# Reading a minibinder interface, substitution by substitution

The starting design is a 67-residue helical minibinder that lies across the strands and adjoining loops of its target, an AraC family ligand binding domain-containing protein from a Candidatus Bathyarchaeota archaeon. All structures and binding changes here come from computer prediction, not from experiment.

Target: MSAKDTEKIGCWEAHLGSHLKVIASGERMTLIQSVIRSGSKIPPQSHPHEQITFCLQGEAIFRIGRETFQIKKGYSLIIPPNIMHSGMAIGNQEYLSVEAFSTPRQDLLRGEFKPTGSR

Starting binder: MSLFEELERKLREGGFTEEEVEAARRYLEKLRDKKGMNPKKLRAAADFLIEPKRDGADNLLEFLKNN

Folding the sequences together gives this model.
């Protein structure tokens, strides 16, 4: 068991204007941080993991399945397993969120991540 | 053609009804005026709004009117 300073964890560009880093991963869950430049897309994707997103800064439009939502600081959302979702950061600040996944995102840990509709 | 005339045309070509075009234009004007989004970002937002319509999105008009 340990505590880590997430500011010392490097991130990578998952998609143009979209950066993520794995800030914690344990036996049952993975937590990531996402930073998305205003006007940039959150690429269309689905995954078998249930996802909970909590917005820390900025605003985004999300499409989850067939529904559209706008979220901002203090909002949370749940993305059920295997549901297609996408989005776009809006406004005048970059979008910052943390995202929890159950079970662990081994694909991210192994560098095998390939979002739907991305290279 | 002005930016918002361009955006309205894009929305109509994306399958929006005139009521939906009006609501979307008002939403995009709020993004410009209250959130400072530039024309490139507004075009991207319009493209994003059109995607749910193409895929049969639920309650898009209500989303636009409430935000």
């Amino acid at each position: 068991m340990s505590a880590k300073d997430t500011e010392k964890i490097g991130c990578w560009e998952a998609h143009l204007g979209s950066h993520l880093k794995v800030i914690a991963s344990g036996e049952r869950m993975t937590l990531i941080q996402s930073v998305i430049r205003s006007g940039s897309k959150i690429p269309p994707q689905s995954h078998p993991h249930e996802q909970i997103t909590f917005c820390l800064q900025g605003e985004a439009i999300f499409r989850i399945g067939r529904e559209t939502f706008q979220i901002k600081k203090g909002y949370s959302l749940i993305i059920p397993p295997n549901i297609m979702h996408s989005g776009m950061a809006i406004g005048n600040q970059e979008y910052l969120s943390v995202e929890a996944f159950s079970t662990p995102r081994q694909d991210l840990l192994r560098g095998e991540f390939k979002p739907t509709g991305s290279r | 053609m002005s930016l918002f005339e361009e955006l309205e045309r894009k929305l109509r070509e994306g399958g929006f009804t005139e009521e939906e075009v009006e609501a979307a234009r008002r939403y995009l004007e709020k993004l410009r005026d209250k959130k400072g989004m530039n024309p490139k970002k507004l075009r991207a937002a319009a493209d994003f709004l059109i995607e749910p319509k193409r895929d049969g999105a639920d309650n898009l008009l209500e989303f636009l009117k409430n935000n």

The binder's third helix sets F48 against target I61 and M88, and P52 against target R63. In the following loop, binder D58 pairs with target R66. From the fourth helix, binder F63 covers target T68, F69 and Q70, while from the second, Y27 hydrogen-bonds to target Q70 and K35 forms a salt bridge with target E59.

Each design is compared with its parent, the best design so far. Substitutions are always in the binder.

## Design 1

What does D58->Q do in the loop after helix 3?

Prediction: Computed binding is essentially unchanged. Glutamine gives up the salt bridge to target R66, but packs against that residue and keeps the backbone-to-backbone hydrogen bond. The charge seems dispensable, and the starting design remains the parent.

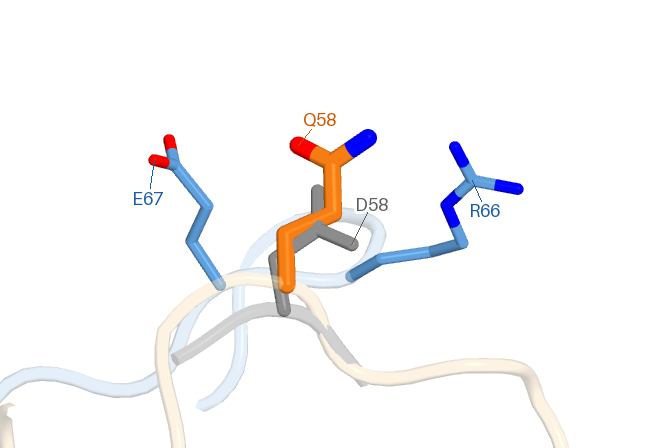
D58->Q beside target R66 and E67, with the old side chain gray, the new one orange and target residues blue. Dashes in these pictures mark polar contacts in a single prediction; the text goes by what most predictions agree on, which may be fewer bonds.

## Design 2

How does the binder fare with D55->K/F63->Y, in helices 3 and 4?

Prediction: Computed binding goes down sharply, and no reliable bound arrangement emerges. In the parent, D55's backbone bonds to target R66 and F63 covers target T68 through Q70. Lysine may be repelled by the nearby arginines, or tyrosine's hydroxyl may fit poorly; the pair cannot tell us which.

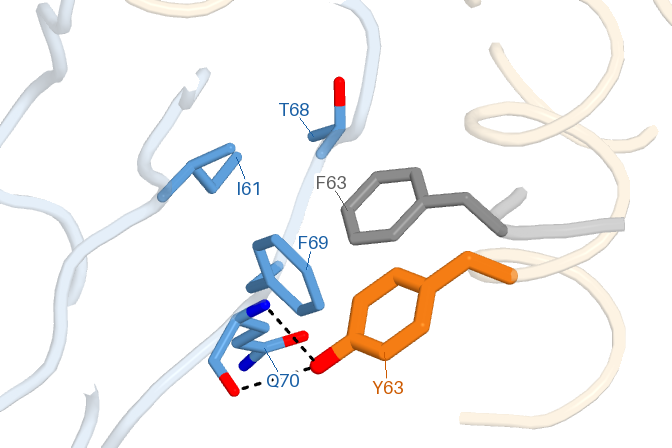
F63->Y with target I61, T68, F69 and Q70.

## Design 3

What follows from P52->L in helix 3?

Prediction: Predicted binding is much stronger, and this becomes the parent. Leucine rests on target R63, as proline did, but neighboring contacts shift. Binder Y27 reaches target I61, and D55's backbone replaces F48's in bonding to target R63, while binder K41 loses its hydrogen bond to target S38 and A44 eases off target M88. Leucine probably regularizes the helix and suits the arginine's hydrocarbon stem.

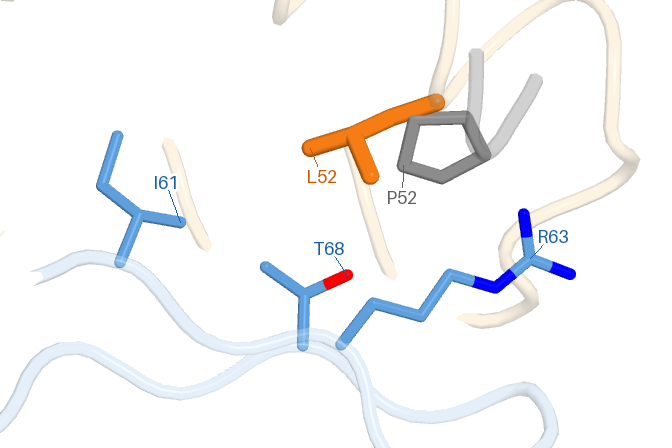
P52->L with target I61, R63 and T68.

## Design 4

What happens with K35->A/K41->E, in helices 2 and 3?

Prediction: Predicted binding is reduced. Alanine retains the backbone bond to target N92 but loses the salt bridge to target E59. Glutamate still touches target S38 but no longer G39, and binder A45 leaves target M88. The lost charge pair is a plausible cause, though neither substitution is tested alone.

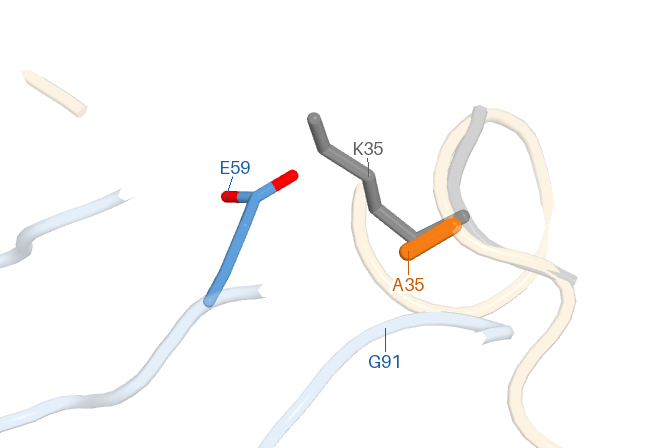
K35->A near target E59 and G91.

## Design 5

How do two tryptophans, Y27->W/E51->W, affect the interface?

Prediction: Computed binding goes down. W27 preserves tyrosine's contacts with target I61 and Q70. W51 lies against target R63, giving up the parent's salt bridge to target K41, and binder N59 loses its bond to the target T68 backbone. The added bulk apparently does not repay these polar losses.

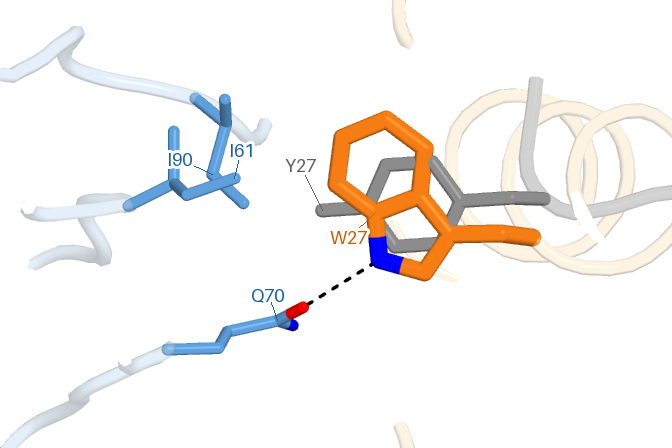
Y27->W among target I61, Q70 and I90.

## Design 6

What is the effect of F63->H in helix 4?

Prediction: Predicted binding is weaker. Phenylalanine spans target I61, T68, F69 and Q70, whereas histidine reaches only T68 and Q70. The backbone bond from binder D55 to target R63 also disappears. A smaller, more polar ring likely covers this partly hydrophobic patch less well.

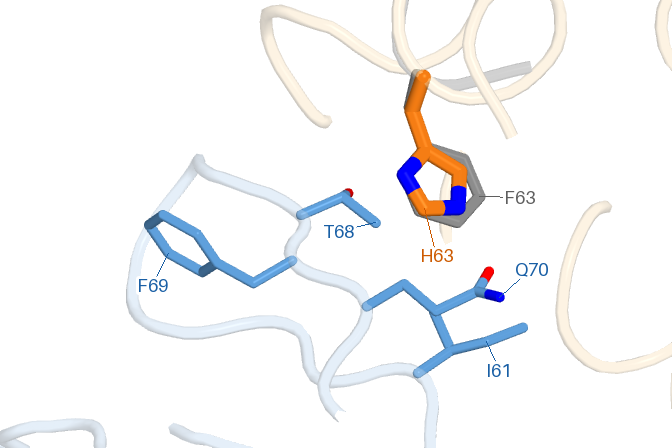
F63->H facing target I61, T68, F69 and Q70.

## Design 7

What does D58->Q do with L52 in place?

Prediction: Again, computed binding holds about level. The salt bridge to target R66 goes, as does binder N59's bond to target T68, but packing and backbone pairing with R66 persist. Those appear to matter more than the charge. The parent keeps D58.

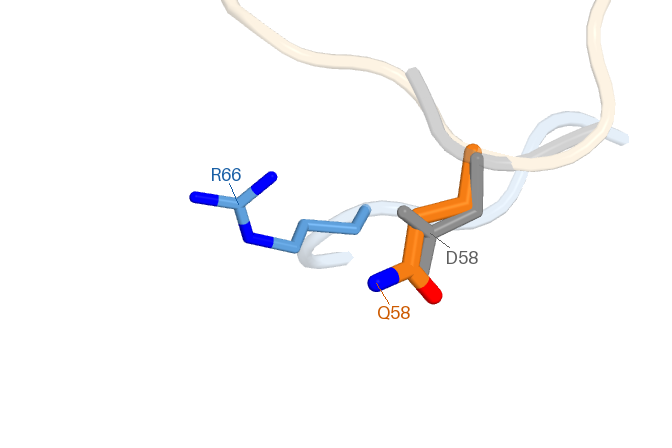
D58->Q next to target R66.

## Design 8

How does D55->Q play out in helix 3?

Prediction: Predicted binding is reduced. Glutamine keeps the backbone bond to target R63 and adds a side-chain hydrogen bond. Binder Y27 gains packing on target Q70, and N59 loses its bond to target T68. These contacts do not clearly explain the decline, though a negative charge may be useful near target R63 and R66.

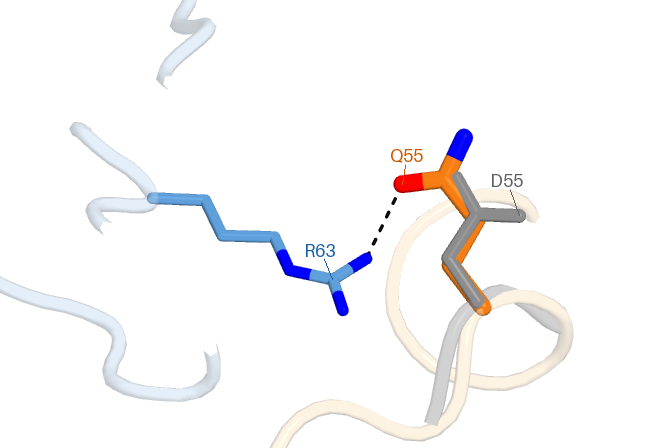
D55->Q next to target R63.

## Design 9

What comes of A57->V/N59->D in the loop?

Prediction: Predicted binding is improved, and both substitutions enter the parent. Alanine only grazes the target, while valine packs against target R66. Aspartate keeps asparagine's bond to the target T68 backbone, bonds to its side chain too, and packs against target T68 and E67, despite sharing E67's charge. Binder K35 loses packing on target G91, and D55 its backbone bond to target R63. A snugger loop probably explains the gain, but the credit cannot be divided.

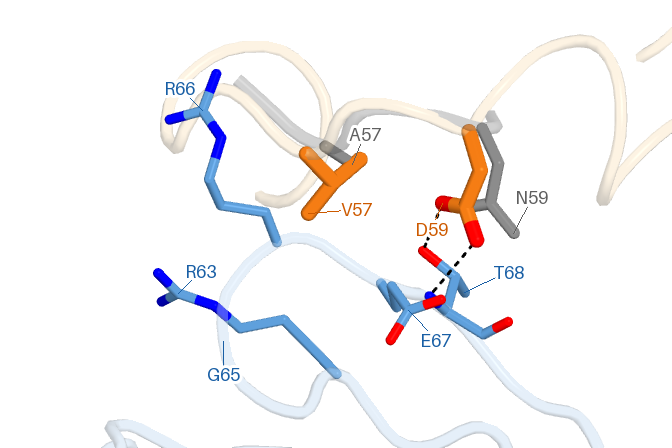
A57->V/N59->D with target R63, G65, R66, E67 and T68.

## Design 10

What does L52->F do in helix 3?

Prediction: Computed binding drops steeply. Phenylalanine touches target F62 and T68 as well as R63, and binder F48, D55 and V57 also gain contacts. The contacts alone do not account for the loss; the rigid ring may strain a fit that leucine satisfies.

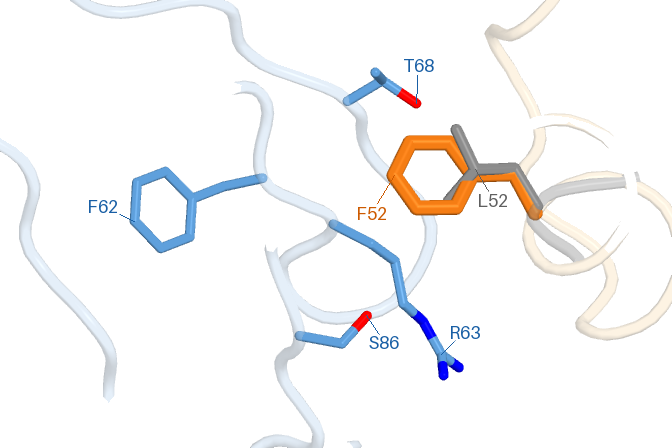
L52->F among target F62, R63, T68 and S86.

## Design 11

How does the binder respond to D59->R/F63->P?

Prediction: Predicted binding is far weaker, with no dependable placement on the target. The pair removes both the aspartate that bonds to target T68 and the ring covering target I61 through its neighbors T68, F69 and Q70. Proline may also disrupt helix 4, but either substitution could be responsible.

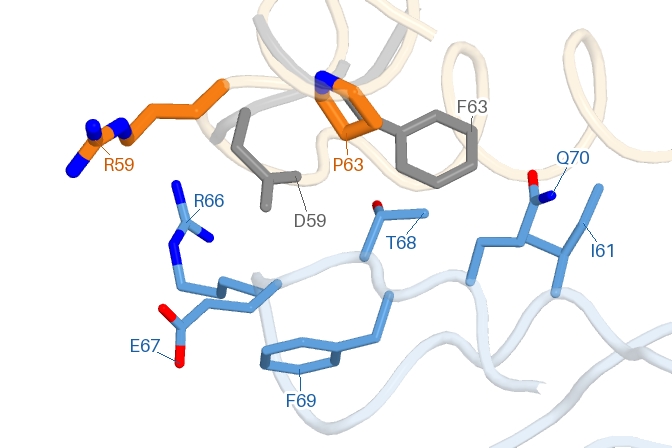
D59->R/F63->P laid onto the parent's pose, with target I61, R66, E67, T68, F69 and Q70.

## Design 12

What about A44->S in helix 3?

Prediction: Computed binding hardly moves. Both residues merely brush target G39 and M88, so the hydroxyl seems to find little to do. The parent keeps alanine.

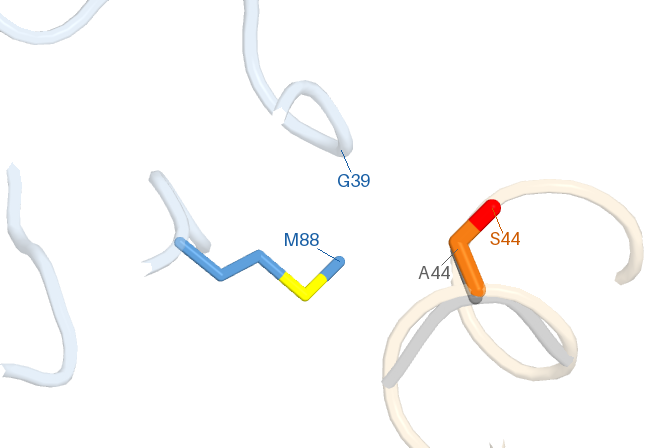
A44->S near target G39 and M88.

## Design 13

What results from L49->F in helix 3?

Prediction: Predicted binding is about the same. Leucine has no persistent target contact, while phenylalanine reaches target I61. Binder K35 and K41 also pick up target G91 and G39, respectively. The ring may add little because other aromatics already cover I61, and it is not retained.

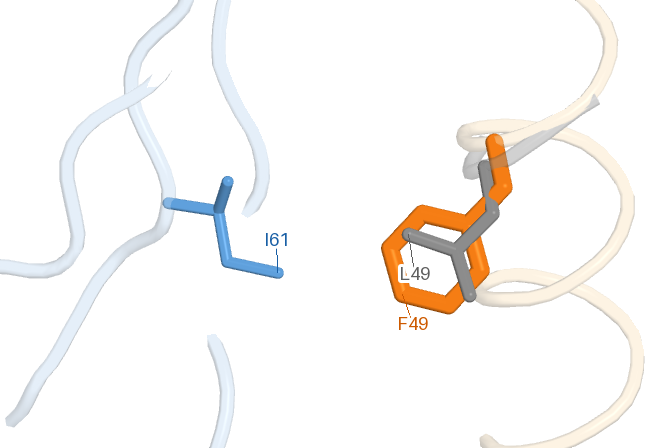
L49->F beside target I61.

## Design 14

How does the loop handle D58->E/D59->Y?

Prediction: Computed binding goes down. Glutamate preserves every interaction with target R66, but tyrosine makes no lasting contact, forfeiting the hydrogen bonds to target T68 and the packing there and on target E67. That points to position 59, although it is not changed alone.

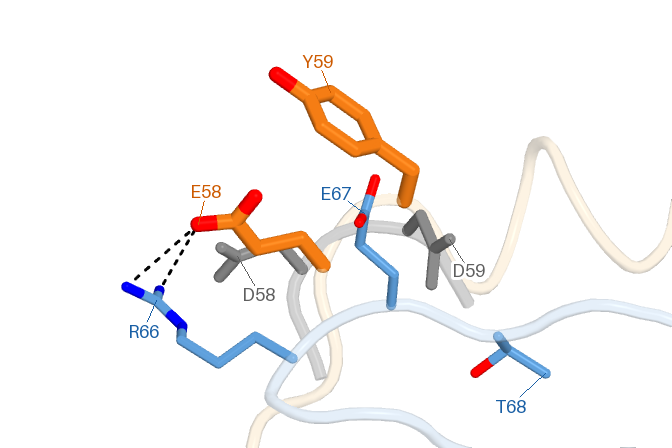
D58->E/D59->Y with target R66, E67 and T68.

## Design 15

What does A44->S/D47->E do in helix 3?

Prediction: Predicted binding is effectively unchanged. Serine still skims target G39 and M88, and both new side chains just reach target K41. Glutamate forms no salt bridge there, which suggests a peripheral position. Neither substitution is kept.

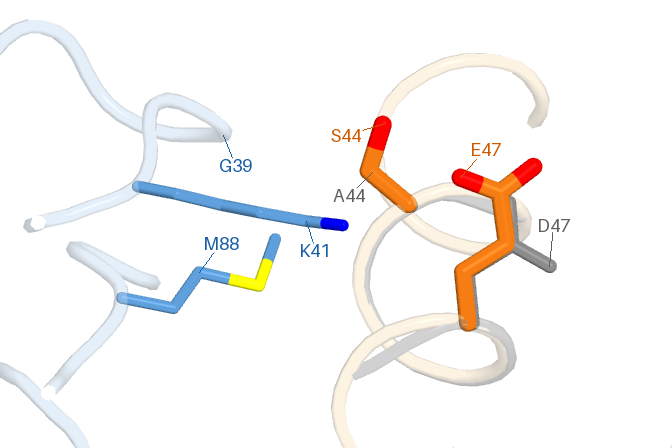
A44->S/D47->E near target G39, K41 and M88.

## Design 16

What is the effect of I50->V in helix 3?

Prediction: Computed binding stays level. Neither side chain engages the target consistently, so trimming one carbon seems immaterial. The parent stands.

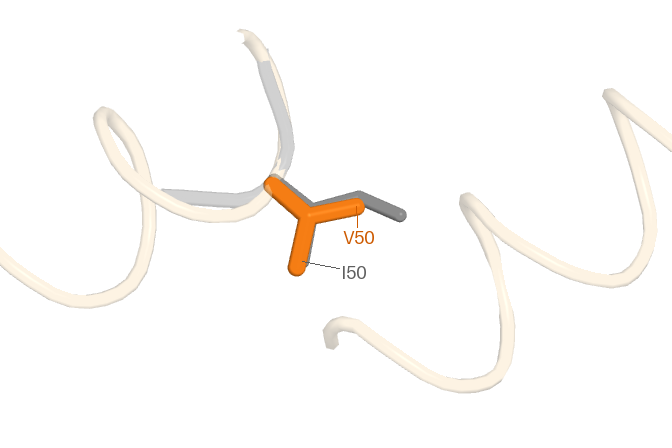
I50->V, with no target residue close enough to draw.

## What the target favors

The best design is design 9, combining P52->L/A57->V/N59->D. Its modelled interface is confident, and its predicted binding is much stronger than at the start.

Final binder: MSLFEELERKLREGGFTEEEVEAARRYLEKLRDKKGMNPKKLRAAADFLIELKRDGVDDLLEFLKNN

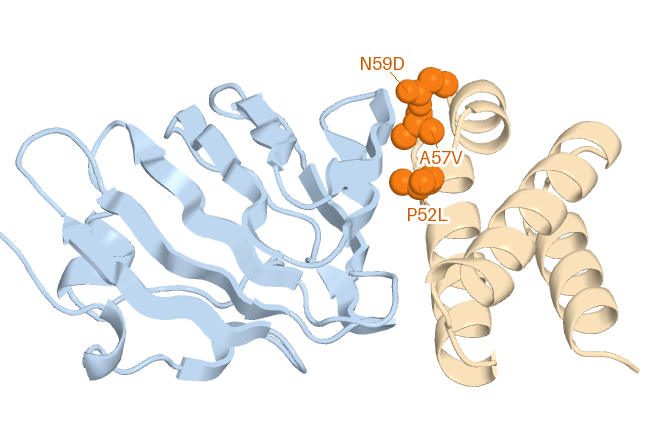
The final complex, with the target pale blue, the binder pale orange and side chains that differ from the start as orange spheres.

The predictions favor an aromatic cover over the target's strands. Binder F63 spans target I61 and T68 through Q70, supported by Y27 and by F48, which also covers target M88 but is never varied. Against target R63, binder position 52 does best with leucine, well ahead of proline or phenylalanine.

In the binder loop, they favor valine at 57 against target R66 together with aspartate at 59, hydrogen-bonded to target T68. Position 58 keeps its backbone pairing with R66 and tolerates glutamine. Binder D55 is preferred near target R63, and the salt bridges from binder K35 to target E59 and from binder E51 to target K41 look worth keeping, though each is lost only in a double substitution. The changes tried at binder positions 44, 47, 49 and 50 make little difference.

The predictions argue against a bulky ring at binder position 52, histidine at 63, glutamine at 55 and, less certainly, large side chains at 59. Extra contacts alone do not assure stronger computed binding.